# A tyrosine and its neighbors: designing against ClpS

A tyrosine sits on a helix of ClpS, the ATP-dependent Clp protease adapter protein from Planctomycetota, with a glutamate next door and an arginine a little farther along. This stretch faces our 92-residue minibinder. Every structure and binding effect here is computed rather than measured.

Target: MNDTATRPQTRPKDKPKTDEPKMWRVVLLDDDHHTYEYVMRMMQKLFRHPLERAFKIAQTVDSQGRAVCLVTHKEHAELKRDQIHAFGPDPLMAGCKGAMSAVIEPVWGDDDDDDEPGGGGADN

Starting binder: MSEELKRRVREKFEMVLRLVREGKLSPEEIAEKVTGKFTLEEAREVALYAKEQKKAGRISKREYADLMFILFIVEQNVERELRRLYGEEAVQ

Predicted complex (target, then binder):
Amino acid sequence: MNDTATRPQTRPKDKPKTDEPKMWRVVLLDDDHHTYEYVMRMMQKLFRHPLERAFKIAQTVDSQGRAVCLVTHKEHAELKRDQIHAFGPDPLMAGCKGAMSAVIEPVWGDDDDDDEPGGGGADN
Amino acid sequence: MSEELKRRVREKFEMVLRLVREGKLSPEEIAEKVTGKFTLEEAREVALYAKEQKKAGRISKREYADLMFILFIVEQNVERELRRLYGEEAVQ
């Protein structure tokens, strides 16, 4: 059925492309069930981050509860989030039942270039 | 974990922590210095032991992070050597 829309969406059902951000953050969320080794291996394997960046990400998620792994376009960010969710449990942690959690977040305004070398950095 | 392994884990944790606290070597230099003293199992167990020591307040967050970085390098070095000697299935 068509929209009966007294709502903000009085226009055609698709939103204009200019309202959606071009870049998205892949954000890893901390839990107490995964080691530094697990995070660092995941950063190397899924994102091809060099050792120093992998370590900084692990350190940041441990200290702040979350860390940005990559800034990239939406479809790529969704793939990386899904890859994190599929990475499996940490074999070194008794009671670990599965992968870590990740979310994607839109980058609004001027933030999209300064956080990381863009989506091109995943190719190691 | 056997009592013998627990003793080695504590000893190797203290060895690496001392090198971190001395502050004379970079993490990479420490890793190279100590790699030959570790089995793969020991490197992993020392990392777990270090996490317990941080939770107990016996080492700082910075010391813990340095230890994790060093031990990750040690582990990769040991894995590389095992692959070189025995092939990929030697690394579990």

The binder's fourth helix makes most of the contacts, meeting the target's Tyr36, the charged Glu37 and Arg41, and the hydrophobic Leu51 and Phe55. Each step changes the working design, meaning the best binder so far.

## The ends of the fourth helix

Q: The binder's Glu79 forms a salt bridge with the target's Arg41 but lies near its Glu37. What happens to predicted binding with E79K?

A: It likely goes down, and the complex can no longer be modelled reliably. Lysine probably turns the attraction to Arg41 into repulsion.

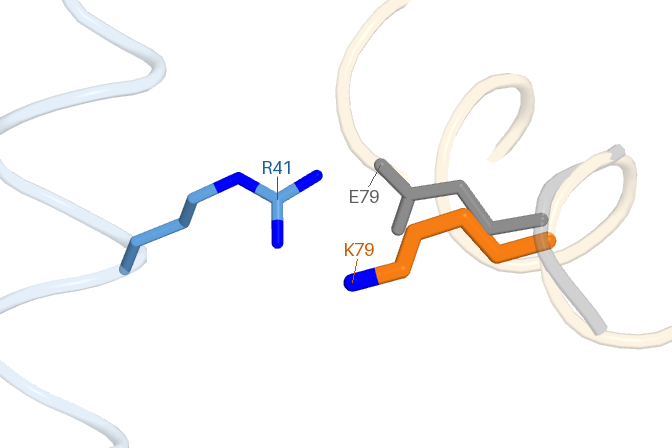
E79K laid onto the earlier pose beside Arg41, with the old side chain gray, the new one orange and target residues blue. Throughout, dashed lines are the polar contacts of just the one model drawn; the text goes by what most predictions agree on, which may be fewer bonds.

Q: The binder's Lys61 has no steady partner. Is the K61R variant predicted to be a poorer binder?

A: No, a far better one, and it becomes the working design. Arg61 forms a salt bridge with the target's Asp62, perhaps because its broad guanidinium group meets the carboxylate more readily. The binder's Arg44 also settles against the target's Glu37.

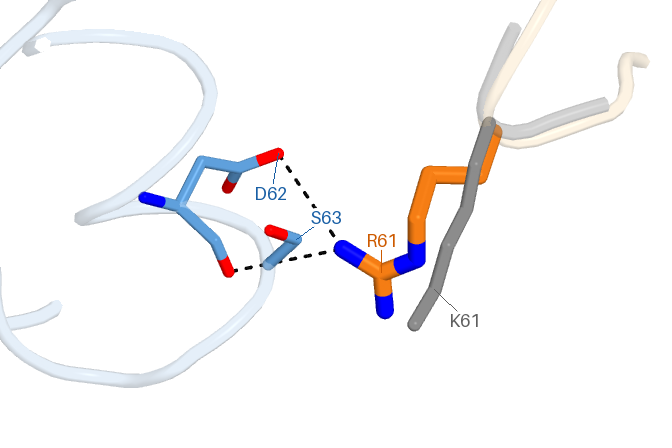
K61R with the target's Asp62 and Ser63.

## The middle of the interface

Q: The binder's Leu48 grazes the target's Thr35, Leu92 and Met93, while its Phe72 nestles among Glu37, Met40, Arg41, Gln44 and Leu51. Does L48F/F72L reduce predicted binding?

A: Yes, sharply, leaving no dependable pose. Leucine may underfill the ring's space, or the new phenylalanine may crowd its neighbors; the pair cannot be separated.

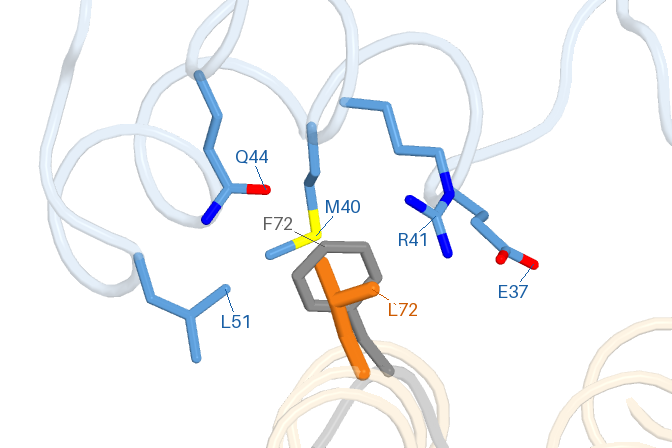
F72L with the target's Glu37, Met40, Arg41, Gln44 and Leu51.

Q: The binder's Ala65 rests against the target's Phe55. Is A65L a predicted gain, loss or neutral change?

A: A large loss, with the binder's placement now uncertain. In these surroundings, leucine may simply lack room.

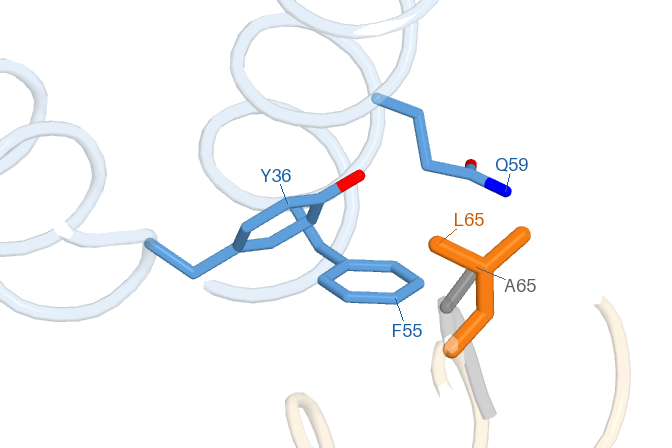
A65L with the target's Tyr36, Phe55 and Gln59.

Q: The binder's Gln76 hydrogen-bonds to the target's Gln44. What is the expected net effect of Q76R?

A: A large net loss. Arg76 only brushes Gln44, and the binder's Arg44 no longer lies snugly against the target's Glu37. Glutamine's shorter, neutral side chain seems better matched to its amide partner.

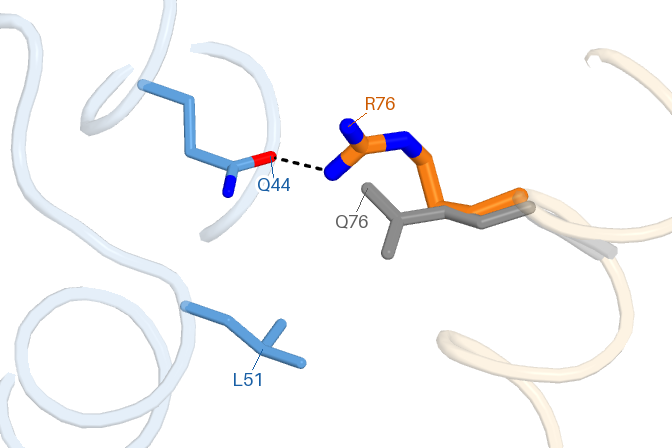
Q76R with the target's Gln44 and Leu51.

Q: The binder's Phe69 covers the target's Leu51 and Phe55, beside Phe72 and its contacts around the target's Met40. What happens to predicted binding with F69Y/F72E?

A: It likely falls steeply, and no convincing pose emerges. Both changes bring polar groups to a greasy surface, where burying them is probably costly. Either could be responsible.

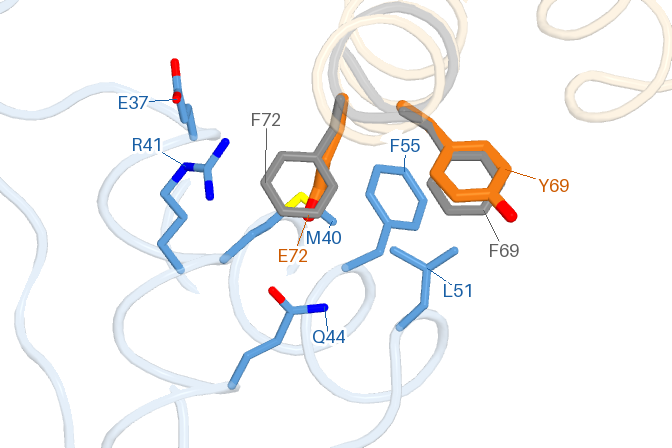
F69Y/F72E laid onto the earlier pose, with the target's Glu37, Met40, Arg41, Gln44, Leu51 and Phe55.

Q: The binder's Glu75 pairs with the target's Arg41 while sitting near its like-charged Glu37. Is E75D predicted to give a poorer binder?

A: Yes, a poorer one. Asp75 keeps both the salt bridge and the unfavorable neighbor, so the contacts don't explain the drop. Aspartate's weaker preference for helices may contribute.

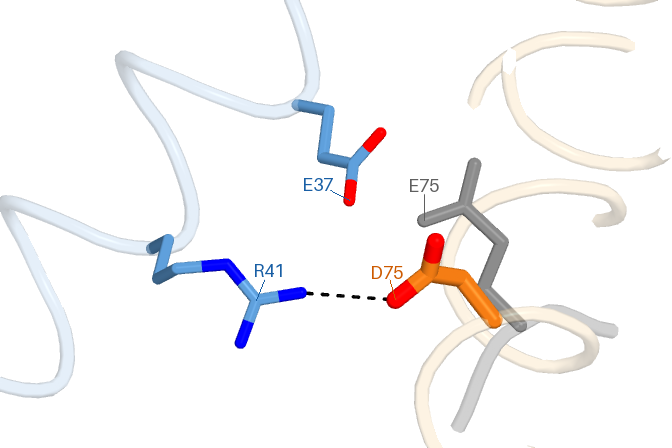
E75D with the target's Glu37 and Arg41.

## Around Tyr36

Q: The binder's Tyr64 leans on the target's Tyr36. Does Y64L reduce predicted binding?

A: Yes, greatly, and the modelled arrangement becomes unreliable. Leucine presumably cannot replace the broad, flat surface of an aromatic ring.

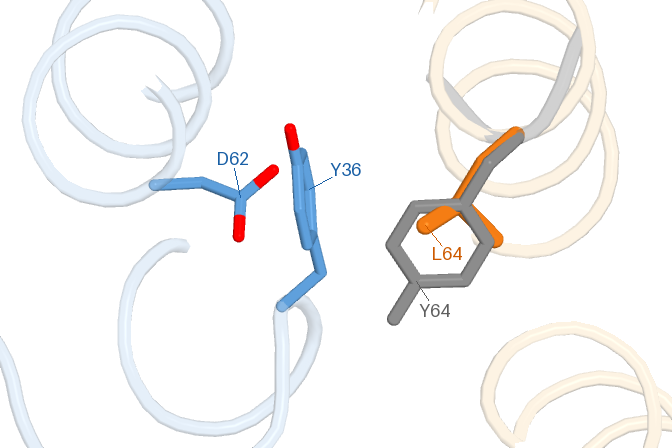
Y64L laid onto the earlier pose, with the target's Tyr36 and Asp62.

Q: The binder's Met68 also touches the target's Tyr36. Would you label M68Q a predicted gain, loss or neutral change?

A: A gain, and it joins the working design. Gln68 still lies against Tyr36, though the binder's Arg44 loosens its fit with the target's Glu37. The contacts offer no clear reason for the improvement.

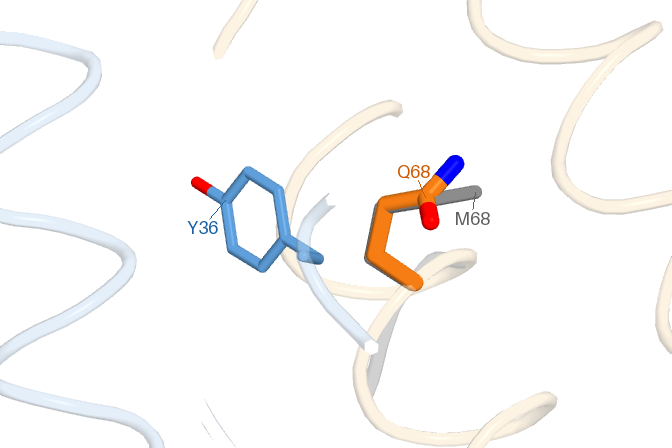
M68Q with the target's Tyr36.

## The third helix and the target's loops

Q: The binder's Lys51 skims the target's Asp32, His34 and Met93. What is the expected net effect of K51F?

A: A large net loss, without a trustworthy pose. A rigid hydrophobic ring probably suits this partly polar edge less well than a flexible positive side chain near Asp32.

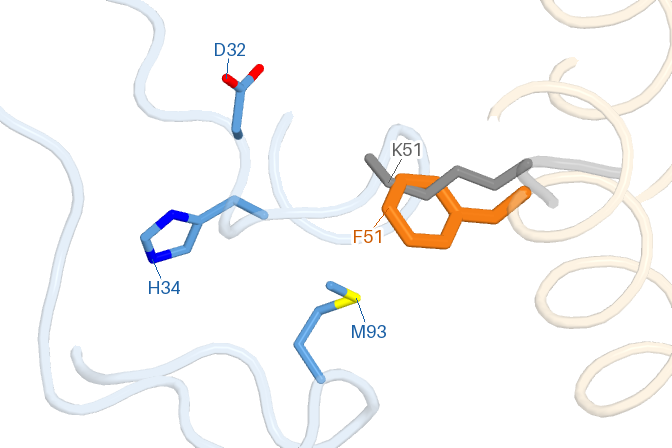
K51F with the target's Asp32, His34 and Met93.

Q: The binder's Glu45 makes no lasting contact with the target. What happens to predicted binding with E45Q?

A: It likely goes up, so the change stays. Gln45 has no steady partner either, but the binder's Arg44 again presses against the target's Glu37, and its Leu48 now meets the target's Leu92. The benefit looks indirect, perhaps because removing a charge lets neighbors resettle.

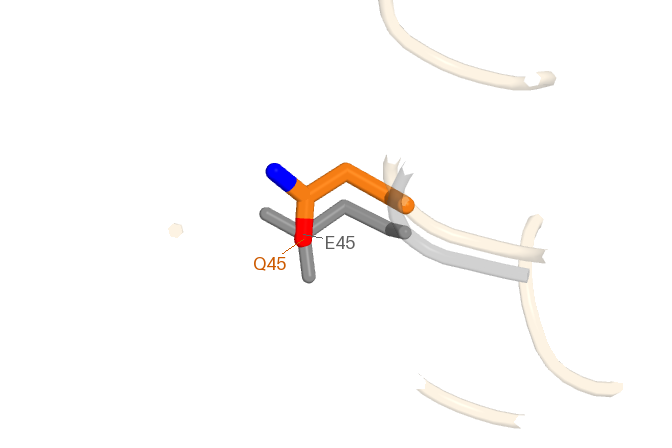
E45Q, with no target residue close enough to draw.

## Across the charged and hydrophobic patches

Q: The binder's Glu75 still sits between attraction to the target's Arg41 and repulsion from its Glu37. Is the E75R variant predicted to be a poorer binder?

A: Yes, it is poorer. Arg75 lies against Glu37 and forms a salt bridge with it, but the binder's Arg44 loses both its bridge and its close fit there. The arginines apparently compete for one partner, and the bridge to Arg41 is gone too.

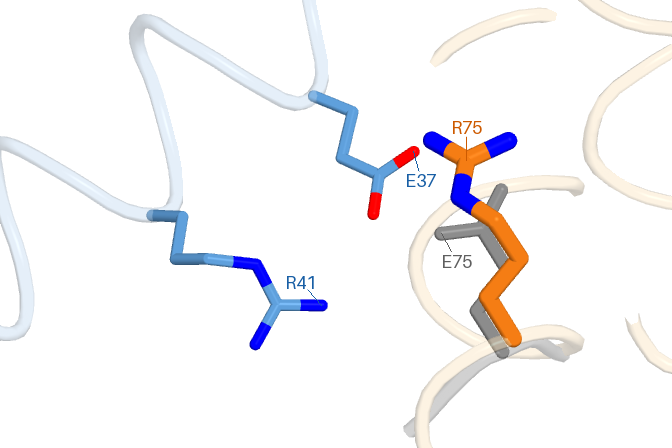
E75R with the target's Glu37 and Arg41.

Q: The binder's Ala65 touches the target's Phe55, and its Phe69 touches both Leu51 and Phe55. Does A65L/F69L reduce predicted binding?

A: No, it increases it, and both changes carry forward. Leu65 reaches the target's Tyr36 and Gln59, while Leu69 keeps the old ring's partners. The binder's Glu75 also packs against the target's Glu37, though Arg61 loses a hydrogen bond to the backbone of the target's Asp62.

A65L without F69L fared badly, so shrinking position 69 may make room one helical turn away. That remains an inference, since M68Q and E45Q also arrived in between.

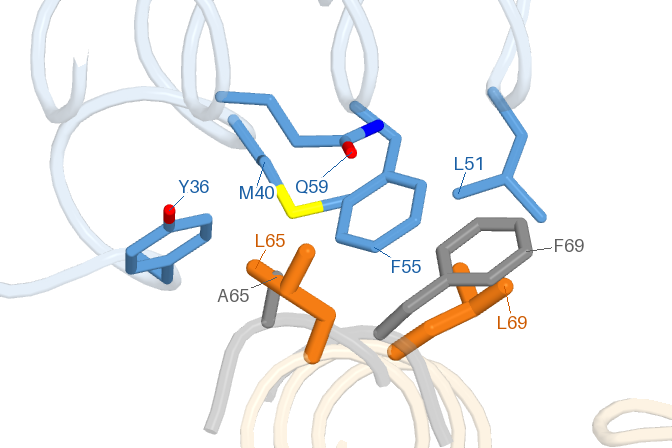
A65L/F69L with the target's Tyr36, Met40, Leu51, Phe55 and Gln59.

Q: The binder's Arg61 bridges to the target's Asp62, and its Gln68 lies against Tyr36. Is R61Q/Q68V a predicted gain, loss or neutral change?

A: A large loss. Gln61 makes only glancing contact with Tyr36 and Asp62. Val68 still touches Tyr36, and the binder's Leu65 picks up the target's Phe55. The missing salt bridge is a plausible cause, but valine, a poor helix former, may share the blame.

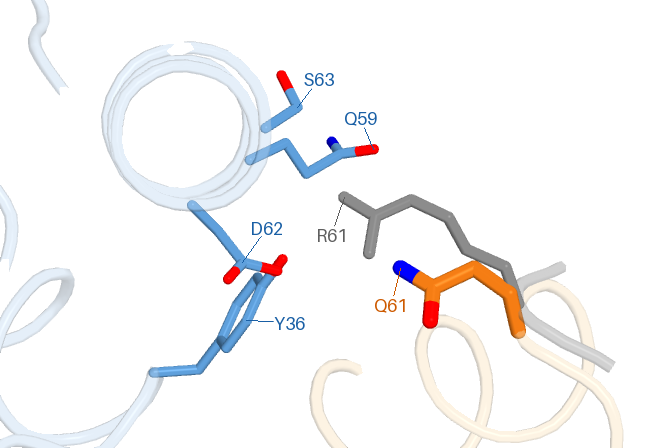
R61Q with the target's Tyr36, Gln59, Asp62 and Ser63.

Q: The binder's Arg44 forms a salt bridge with the target's Glu37 and rests against it and Leu92, despite the positive Arg41 nearby. What is the expected net effect of R44V?

A: A large net loss, with no well-defined complex. Valine has neither the charge nor, probably, the reach for those contacts.

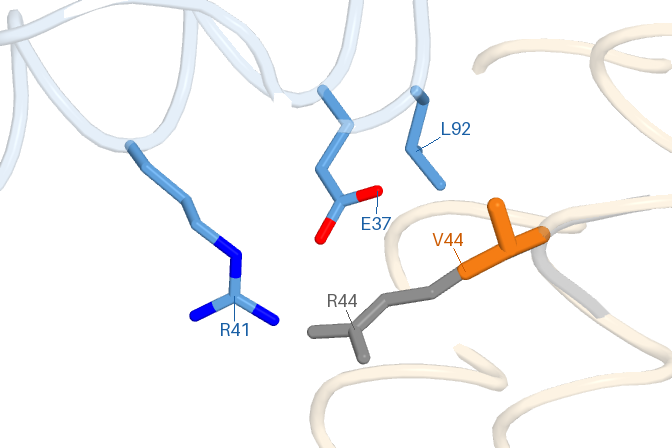
R44V laid onto the earlier pose, with the target's Glu37, Arg41 and Leu92.

Q: The binder's Glu75 now presses against the target's like-charged Glu37 while bridging to Arg41. What happens to predicted binding with E75I?

A: It likely goes up, and the change is kept. Ile75 gives up the salt bridge but stays against Glu37. A neutral side chain plausibly avoids both the repulsion that glutamate and aspartate bring and arginine's competition with the binder's Arg44.

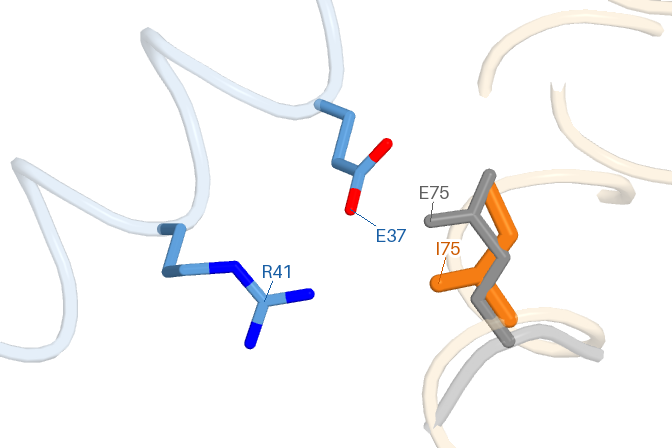
E75I with the target's Glu37 and Arg41.

## What this target wants

The best design carries E45Q/K61R/A65L/M68Q/F69L/E75I. It is predicted to bind far better than the start, with a confidently modelled interface.

Final binder: MSEELKRRVREKFEMVLRLVREGKLSPEEIAEKVTGKFTLEEARQVALYAKEQKKAGRISRREYLDLQLILFIVIQNVERELRRLYGEEAVQ

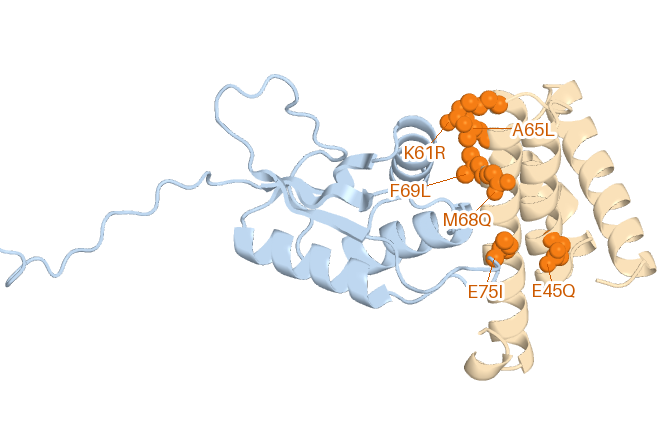
The final complex, with the target pale blue, the binder pale orange and the changed side chains as orange spheres.

The predictions favor well-placed charges on the binder: Arg61 for the target's Asp62, Arg44 for its Glu37 and Glu79 for its Arg41. Between the target's Glu37 and Arg41, binder position 75 does best with uncharged isoleucine.

Against the target's Tyr36, they favor aromatic Tyr64 and polar Gln68. Leucines at binder positions 65 and 69 do well together, continuing the packing toward the target's Leu51 and Phe55. The binder's Phe72 has the broadest set of partners and looks worth keeping, though it was only ever changed alongside another residue. Glutamine suits binder position 76, where it hydrogen-bonds to the target's Gln44, and position 45, just outside the contact surface.

The predictions discourage an aromatic ring at binder position 51, enlarging 65 without room nearby, adding polarity at 69 and 72 together, and positive charges at 75, 76 or 79.